# Nanobody variants against a Caulobacterales response regulator

The target is a response regulator from Caulobacterales, or possibly one domain of that protein.

Target sequence: MGWALGRHVLIIEDEALISIEIEALLSDQGFESFDWATSPRQALQCAKDHRPDLITADLRILDGTGLEAVDAILAEMADIPVVFVTANSDMLNGQSQFPVVTKPIMPAQLTAACQRVCQQAGV

Starting nanobody (VHH) sequence: QVQLVESGGGLVQAGGSLRLSCAASGFTGRVALMGWYRQAPGKQRELVAAIVFNLFTNYADFVKGRFTISRGNAKNTVYLQMNSLSVEDTAVYYCATAEWLPDFTDEFDYWGQGTQVTVSS

This is the structural model for those sequences.
Amino acid sequence: MGWALGRHVLIIEDEALISIEIEALLSDQGFESFDWATSPRQALQCAKDHRPDLITADLRILDGTGLEAVDAILAEMADIPVVFVTANSDMLNGQSQFPVVTKPIMPAQLTAACQRVCQQAGV
Amino acid sequence: QVQLVESGGGLVQAGGSLRLSCAASGFTGRVALMGWYRQAPGKQRELVAAIVFNLFTNYADFVKGRFTISRGNAKNTVYLQMNSLSVEDTAVYYCATAEWLPDFTDEFDYWGQGTQVTVSS
């Protein structure tokens, strides 16, 4: 897929098996570079060291939330596409600027959400 | 010492607009959940809008697209832009904040003193 080719992903998730699954699905789409982060502090540092072209984030992670991590990253590095991947979607049924993929991850759902946000950020 | 200070209330004609502001101080970091409630005489306090960081918003059904909640990136300040106001919007508007809890509770921990909004016909 041309929309993903050569792009870097930051995966904010503290469960290693989930991170492996997300990386595998996005690698199949053509993403070639990945960082994993398990906390908001680590996520921000990863983003500073290598600006992501896409962020996937769980709501709950070690020492905070993926919401906190994404908020901090976007405050410093605007215009990064974000998809939330979480089992905890109750508050996310409100008005959200970002797509949410609920666990367990359905490959087509994750792929479609990531493609949509990456194409919208094509500017 | 936590302090929430509302401003921007007042008297406005029906169809008009107001912008409410709330500055939250006394927190050591960025507050996760901020929101606006209102209470009209003889009625229960009700949620108007809430915002989680700068990422998610929630509006009461009665807002119907007329109000917009927002906040600054660096400060614990929340705003409520209120357009197309009607007499039914007359109330005391309260700012509220909470730290984000991992279980996604929306209980607000701190409240402001309130600012009066009065809409005349």

The site on the target includes a helix bearing nonpolar Leu67 and Val70 beside acidic Glu68 and Asp71. Nearby lie a loop carrying Leu59, Arg60 and Thr65, and a stretch from Asp90 to Phe98 that is mostly loop. Both chains are numbered sequentially, without an antibody numbering scheme.

All structures and effects on binding described here come from computation, not from experiment. Each variant is compared with the parent sequence, meaning the best design up to that point. Swaps always refer to the nanobody.

## 1. Val52→Thr and Trp100→Ile

Val52 in CDR2 grazes target Leu67, while Trp100 in CDR3 has no steady partner on the target. Together, the swaps are predicted to destabilize the complex strongly. The variant cannot be placed reliably on the target. With so little direct contact at stake, one or both original residues may instead support the shape of the binding loops.

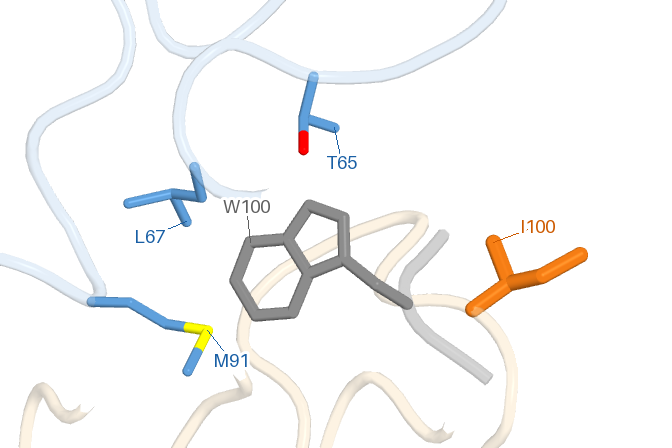
Trp100→Ile is overlaid on the parent's pose near target Thr65, Leu67 and Met91, with the old side chain gray, the new one orange and target residues blue. In every panel, a dashed line is a polar contact in that particular model; the discussion ignores those that don't recur across predictions.

## 2. Arg30→Lys and Asp103→His

Arg30 in CDR1 rests against target Asp71 and forms a salt bridge with it, and Asp103 in CDR3 brushes target Arg60. Predicted stability is essentially unchanged, and the parent sequence stays. Lys30 keeps the salt bridge, while His103 makes no lasting contact. Either positive side chain seems able to pair with Asp71.

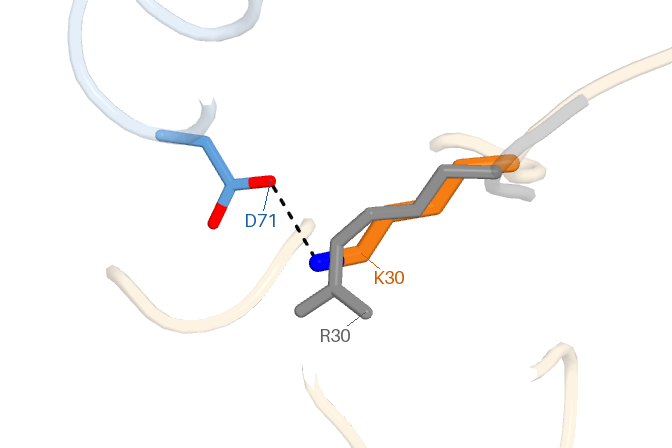
Arg30→Lys is shown with target Asp71.

## 3. Arg30→Gln and Asp103→Tyr

The same positions, which face target Asp71 and Arg60 respectively, now receive an amide and a phenol. This variant is predicted to destabilize the complex, and its binding geometry is uncertain. Neutral glutamine cannot form a salt bridge, which may account for the loss, although the bulky tyrosine could also contribute.

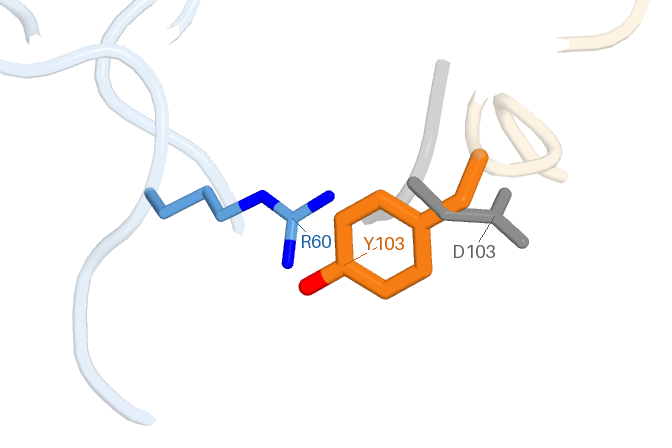
Asp103→Tyr is overlaid on the parent's pose beside target Arg60.

## 4. Phe53→Tyr and Asp106→Leu

Phe53 in CDR2 lies against target Leu67, Glu68 and Asp71, whereas Asp106 in CDR3 has no regular contact with the target. The pair is predicted to stabilize the complex, and both swaps enter the parent sequence.

Tyr53 covers the same helix residues, and Leu106 remains without a partner. Nanobody Leu55 gains a backbone hydrogen bond with target Gln97 and Phe104 now meets target Arg60, while a hydrogen bond from the Asn54 backbone to target Asp71 disappears. A ring with a hydroxyl may suit this partly acidic surface, but the effects of the two swaps cannot be separated.

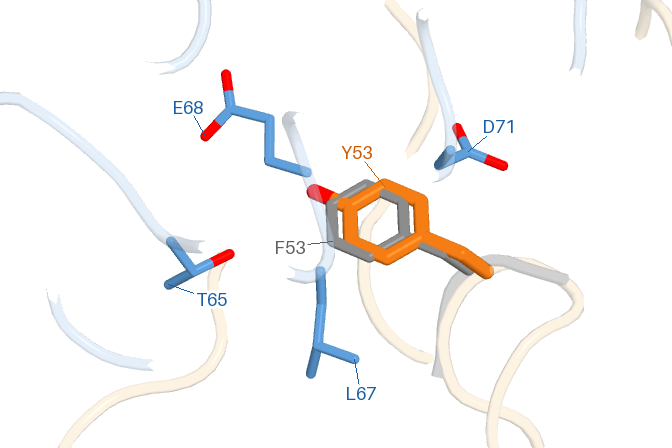
Phe53→Tyr is shown with target Thr65, Leu67, Glu68 and Asp71.

## 5. Tyr53→Leu and Leu55→Ile

Tyr53 sits on the target helix, and Leu55, also in CDR2, nestles among target Leu67, Val70 and Phe98 while its backbone bonds to Gln97. The prediction is a large destabilization, with no dependable bound arrangement. Both replacements are hydrophobic, so shape may be the issue: leucine lacks the flat ring, and isoleucine branches closer to the backbone.

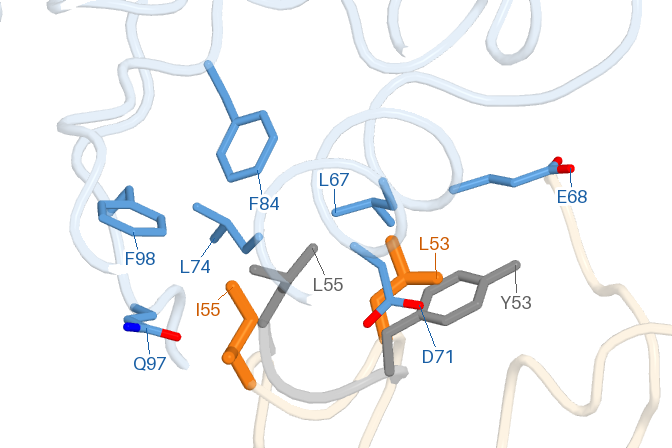
Tyr53→Leu and Leu55→Ile are overlaid on the parent's pose near target Leu67, Glu68, Asp71 and Phe98.

## 6. Val52→Met

Val52, in glancing contact with target Leu67, changes alone to a longer, flexible side chain. The swap is predicted to destabilize the complex greatly, and the new contacts cannot be assigned. Position 52 thus matters more than its light contact suggests, perhaps because the space there fits only a compact residue.

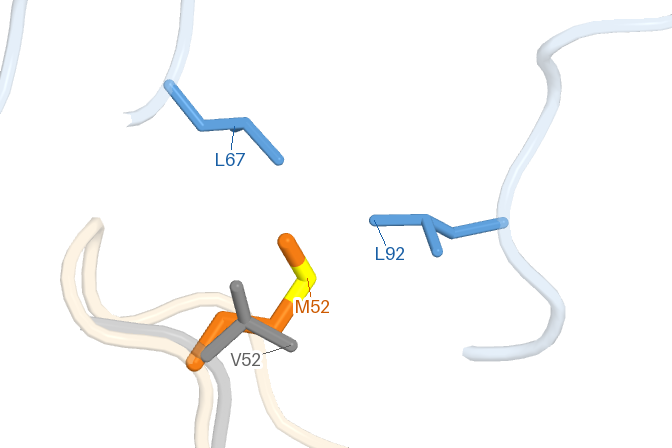
Val52→Met is overlaid on the parent's pose near target Leu67 and Leu92.

## 7. Tyr53→Leu and Phe56→Leu

Leucine replaces two CDR2 aromatics: Tyr53, on target Leu67, Glu68 and Asp71, and Phe56, on target Leu92 and Ser96. The complex is predicted to be far less stable, and no clear binding mode emerges. The smaller side chains probably cover these surfaces less well, though each one's share is unknown.

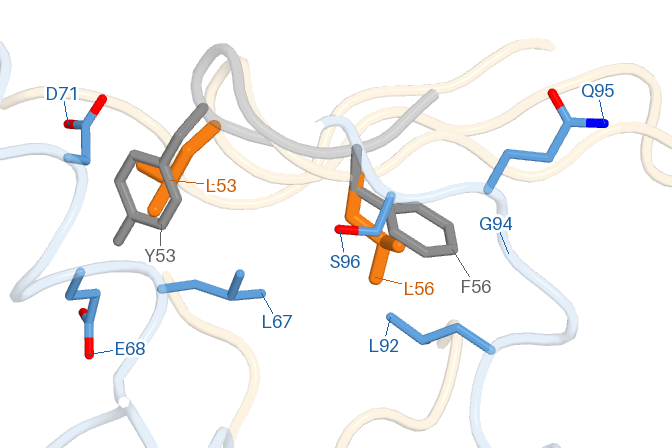
Tyr53→Leu and Phe56→Leu are shown with target Leu67, Glu68, Asp71, Leu92 and Ser96.

## 8. Thr57→Arg and Phe104→Leu

Thr57 in CDR2 pairs backbone to backbone with target Gln95, and Phe104 in CDR3 contacts target Leu59, Arg60, Thr65, Asp90 and Leu92. These swaps are predicted to stabilize the complex, and both are carried forward.

Arg57 preserves the hydrogen bond, and Leu104 reaches the same patch apart from Leu92, so a ring appears unnecessary there. Arginine's charge might complement the acidic target, but the contacts do not explain the gain or assign it to either swap.

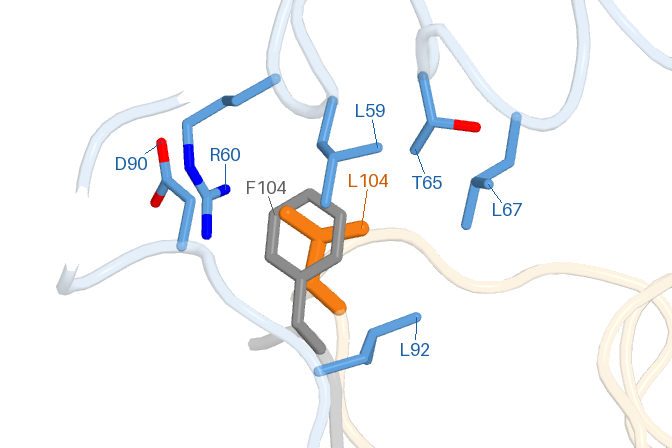
Phe104→Leu is shown with target Leu59, Arg60, Thr65, Asp90 and Leu92.

## 9. Asn54→Asp and Arg57→Thr

Asn54 in CDR2 only skims target Gln97, while Arg57 holds the backbone bond to target Gln95. Swapping both is predicted to destabilize the complex sharply.

Thr57 retains that bond and Asp54 lightly touches target Asp71 and Gln97, but nanobody Asn58 loses its hydrogen bond to the backbone of target Asn93. Both swaps make CDR2 more negative, and one brings a carboxylate near Asp71, so charge repulsion is a plausible cause.

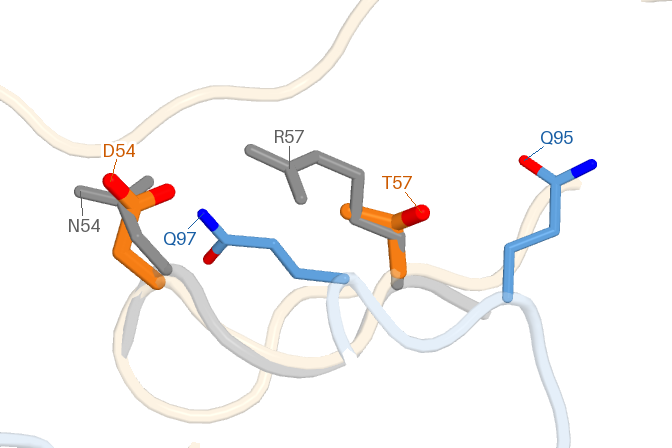
Asn54→Asp and Arg57→Thr are shown with target Gln95 and Gln97.

## 10. Tyr53→Asn and Leu104→Gln

Amides replace Tyr53, on the target helix, and Leu104, on target Leu59, Arg60, Thr65 and Asp90. A large loss of stability is predicted, and the nanobody's placement becomes uncertain. The polar replacements probably give up nonpolar packing in both CDR2 and CDR3.

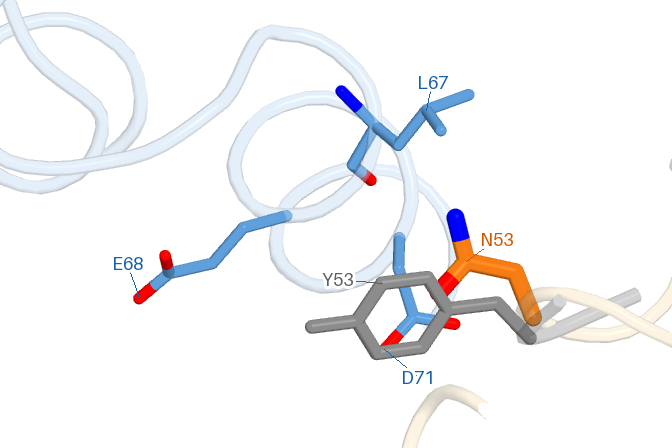
Tyr53→Asn is overlaid on the parent's pose near target Leu67, Glu68 and Asp71.

## 11. Val52→Gly and Leu55→His

Val52 now lies just within reach of target Leu67 and Leu92, and Leu55 occupies the patch formed by target Leu67, Val70 and Phe98. This combination is predicted to destabilize the complex severely, leaving no trustworthy view of the interface. Glycine may loosen the loop, and polar histidine is likely a poor match for the hydrophobic patch.

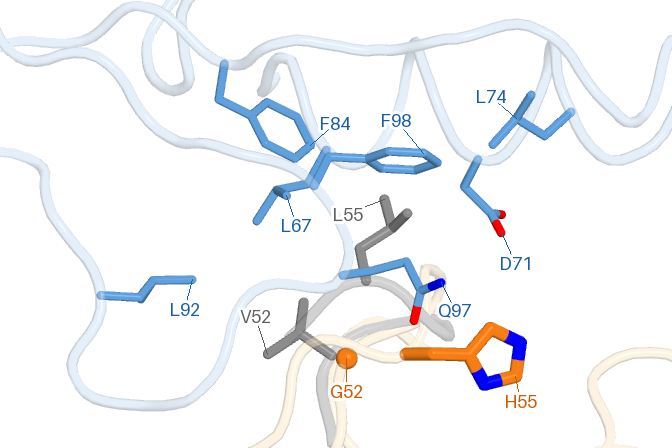
Val52→Gly and Leu55→His are overlaid on the parent's pose near target Leu67, Phe84, Leu92 and Phe98.

## 12. Leu55→Gly

This swap removes the side chain that meets target Leu67, Val70 and Phe98. On its own, it is predicted to destabilize the complex strongly, and the bound position is unresolved. Glycine could in principle still make the backbone bond to target Gln97, so lost hydrophobic burial, perhaps with added flexibility, is the likely reason.

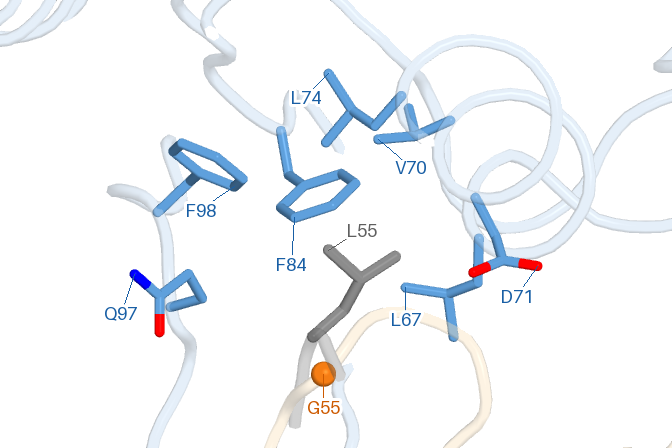
Leu55→Gly is overlaid on the parent's pose near target Leu67, Val70, Gln97 and Phe98.

## 13. Pro102→Glu

Pro102 in CDR3 makes only marginal contact with target Arg60. Glutamate here is predicted to stabilize the complex and joins the parent sequence. Glu102 has no persistent target contact, so direct interactions do not explain the result. Removing proline's backbone constraint may help the loop settle, or the new charge may attract Arg60 from a distance.

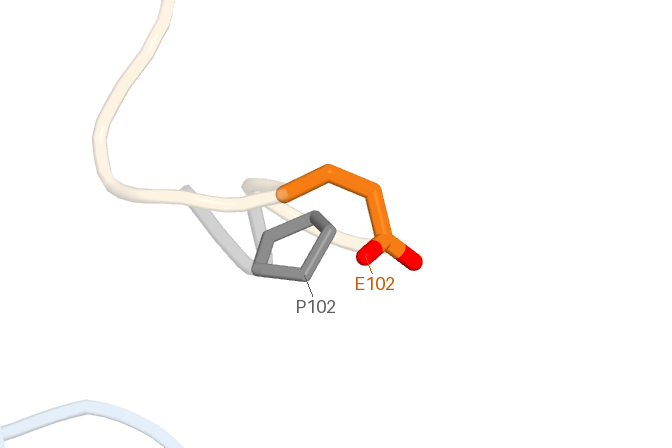
Pro102→Glu is shown with no target residue close enough to draw.

## 14. Leu104→Pro

Leu104 rests on target Leu59, Arg60, Thr65 and Asp90. With proline in its place, the predicted destabilization is large.

Pro104 reaches only target Thr65 and Met91, and the backbone bond between nanobody Leu55 and target Gln97 is lost. New contacts fail to compensate: nanobody Phe56 meets target Val100, nanobody Trp100 meets target Leu67, and Asp103 forms a salt bridge with target Arg60. The short, rigid residue seems to shift the interface well beyond its own patch.

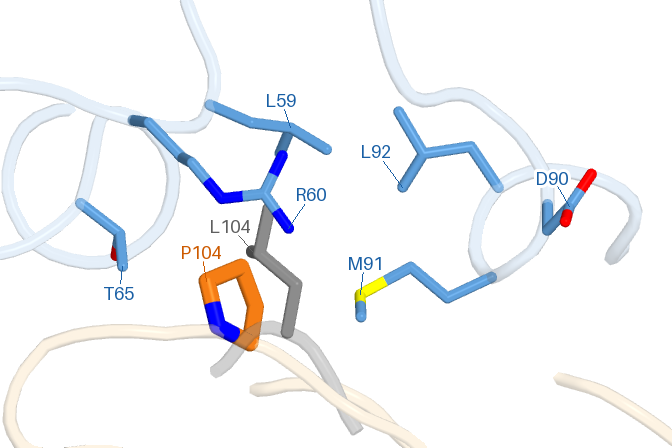
Leu104→Pro is shown with target Leu59, Arg60, Thr65, Asp90 and Met91.

## 15. Arg57→Gln and Leu104→Asn

Arg57 bonds through its backbone to target Gln95, and Leu104 covers the patch around target Leu59. The variant is predicted to destabilize the complex greatly.

Gln57 keeps its bond, but Asn104 touches only target Met91. Nanobody Leu55 trades its backbone bond with target Gln97 for one to Ser96, and Phe56 picks up target Val100. The resemblance to the proline variant points to lost packing at position 104, although removing arginine's charge may add to the cost.

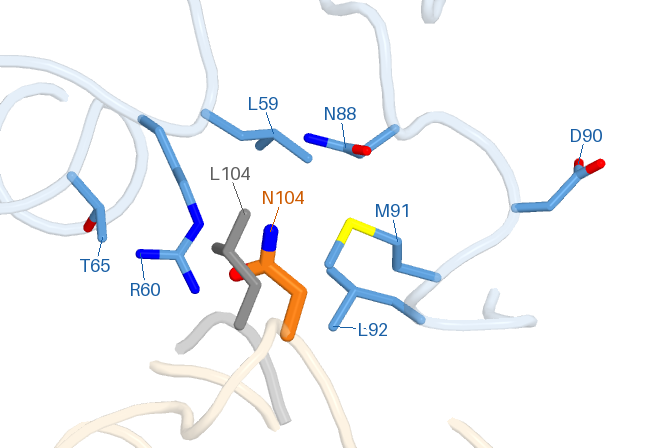
Leu104→Asn is shown with target Leu59, Arg60, Thr65, Asp90 and Met91.

## 16. Phe56→Leu

Phe56 lies along the target loop from Leu92 through Ser96. Leucine alone at this position is predicted to destabilize the complex. Leu56 contacts target Leu67, Met91 and Ser96, while nanobody Asn58 loses its bond to target Asn93 and Leu104 leaves target Asp90. The broad ring probably spans the loop in a way that also keeps neighboring contacts aligned.

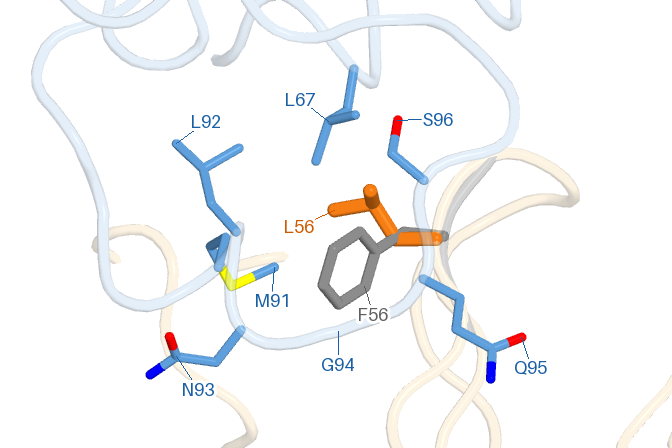
Phe56→Leu is shown with target Leu67 and Met91 through Ser96.

## 17. Arg30→Ser

Arg30 forms the salt bridge to target Asp71. Its replacement by serine is predicted to destabilize the complex. Short, neutral Ser30 has no steady hold on the target. Alongside the lysine and glutamine variants, this suggests that the position needs positive charge on a long side chain.

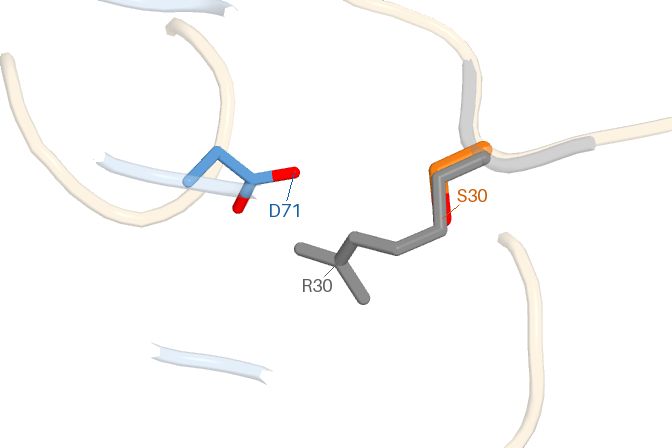
Arg30→Ser is shown with target Asp71.

## The resulting design

Variant 13 is the best overall, carrying Phe53→Tyr, Thr57→Arg, Pro102→Glu, Phe104→Leu and Asp106→Leu. Its complex is predicted to be far more stable than that of the starting nanobody, and its interface is modelled with confidence.

Final sequence: QVQLVESGGGLVQAGGSLRLSCAASGFTGRVALMGWYRQAPGKQRELVAAIVYNLFRNYADFVKGRFTISRGNAKNTVYLQMNSLSVEDTAVYYCATAEWLEDLTLEFDYWGQGTQVTVSS

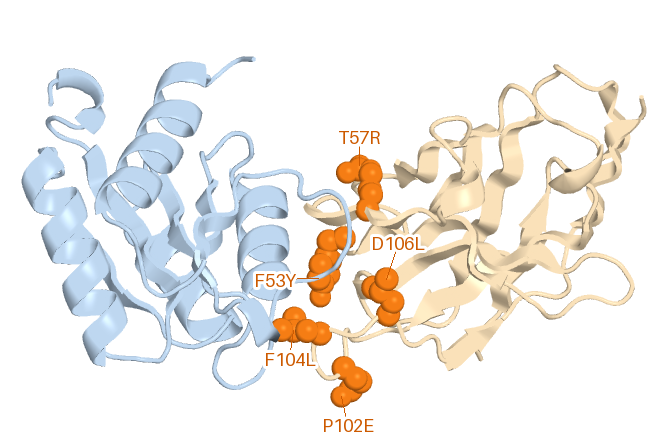
The final complex shows the target in pale blue and the nanobody in pale orange, with side chains that differ from the start as orange spheres.

## What this target wants from a binder

The predictions favor an interface built on CDR2. Leu55 supplies a hydrophobic side chain for target Leu67, Val70 and Phe98, with aromatic Tyr53 on the helix and Phe56 along the target's Leu92–Ser96 loop. The backbones of nanobody residues 55 and 57 pair with target Gln97 and Gln95, Asn58 bonds to target Asn93, and compact Val52 appears to support the loop.

Outside CDR2, the predictions favor arginine or lysine at position 30 for target Asp71, and a sizeable nonpolar residue such as leucine at 104 for target Leu59, Arg60, Thr65 and Asp90. Glutamate is preferred to proline at 102, for unclear reasons. Nanobody Tyr59 and Leu101 contact target Gln95 and Leu92 respectively, but their importance is untested.

The modelled results argue against shrinking the residues at 53, 55 and 56, enlarging Val52, placing proline or an amide at 104, removing the charge at 30, or making CDR2 more negative beside the target's acidic helix.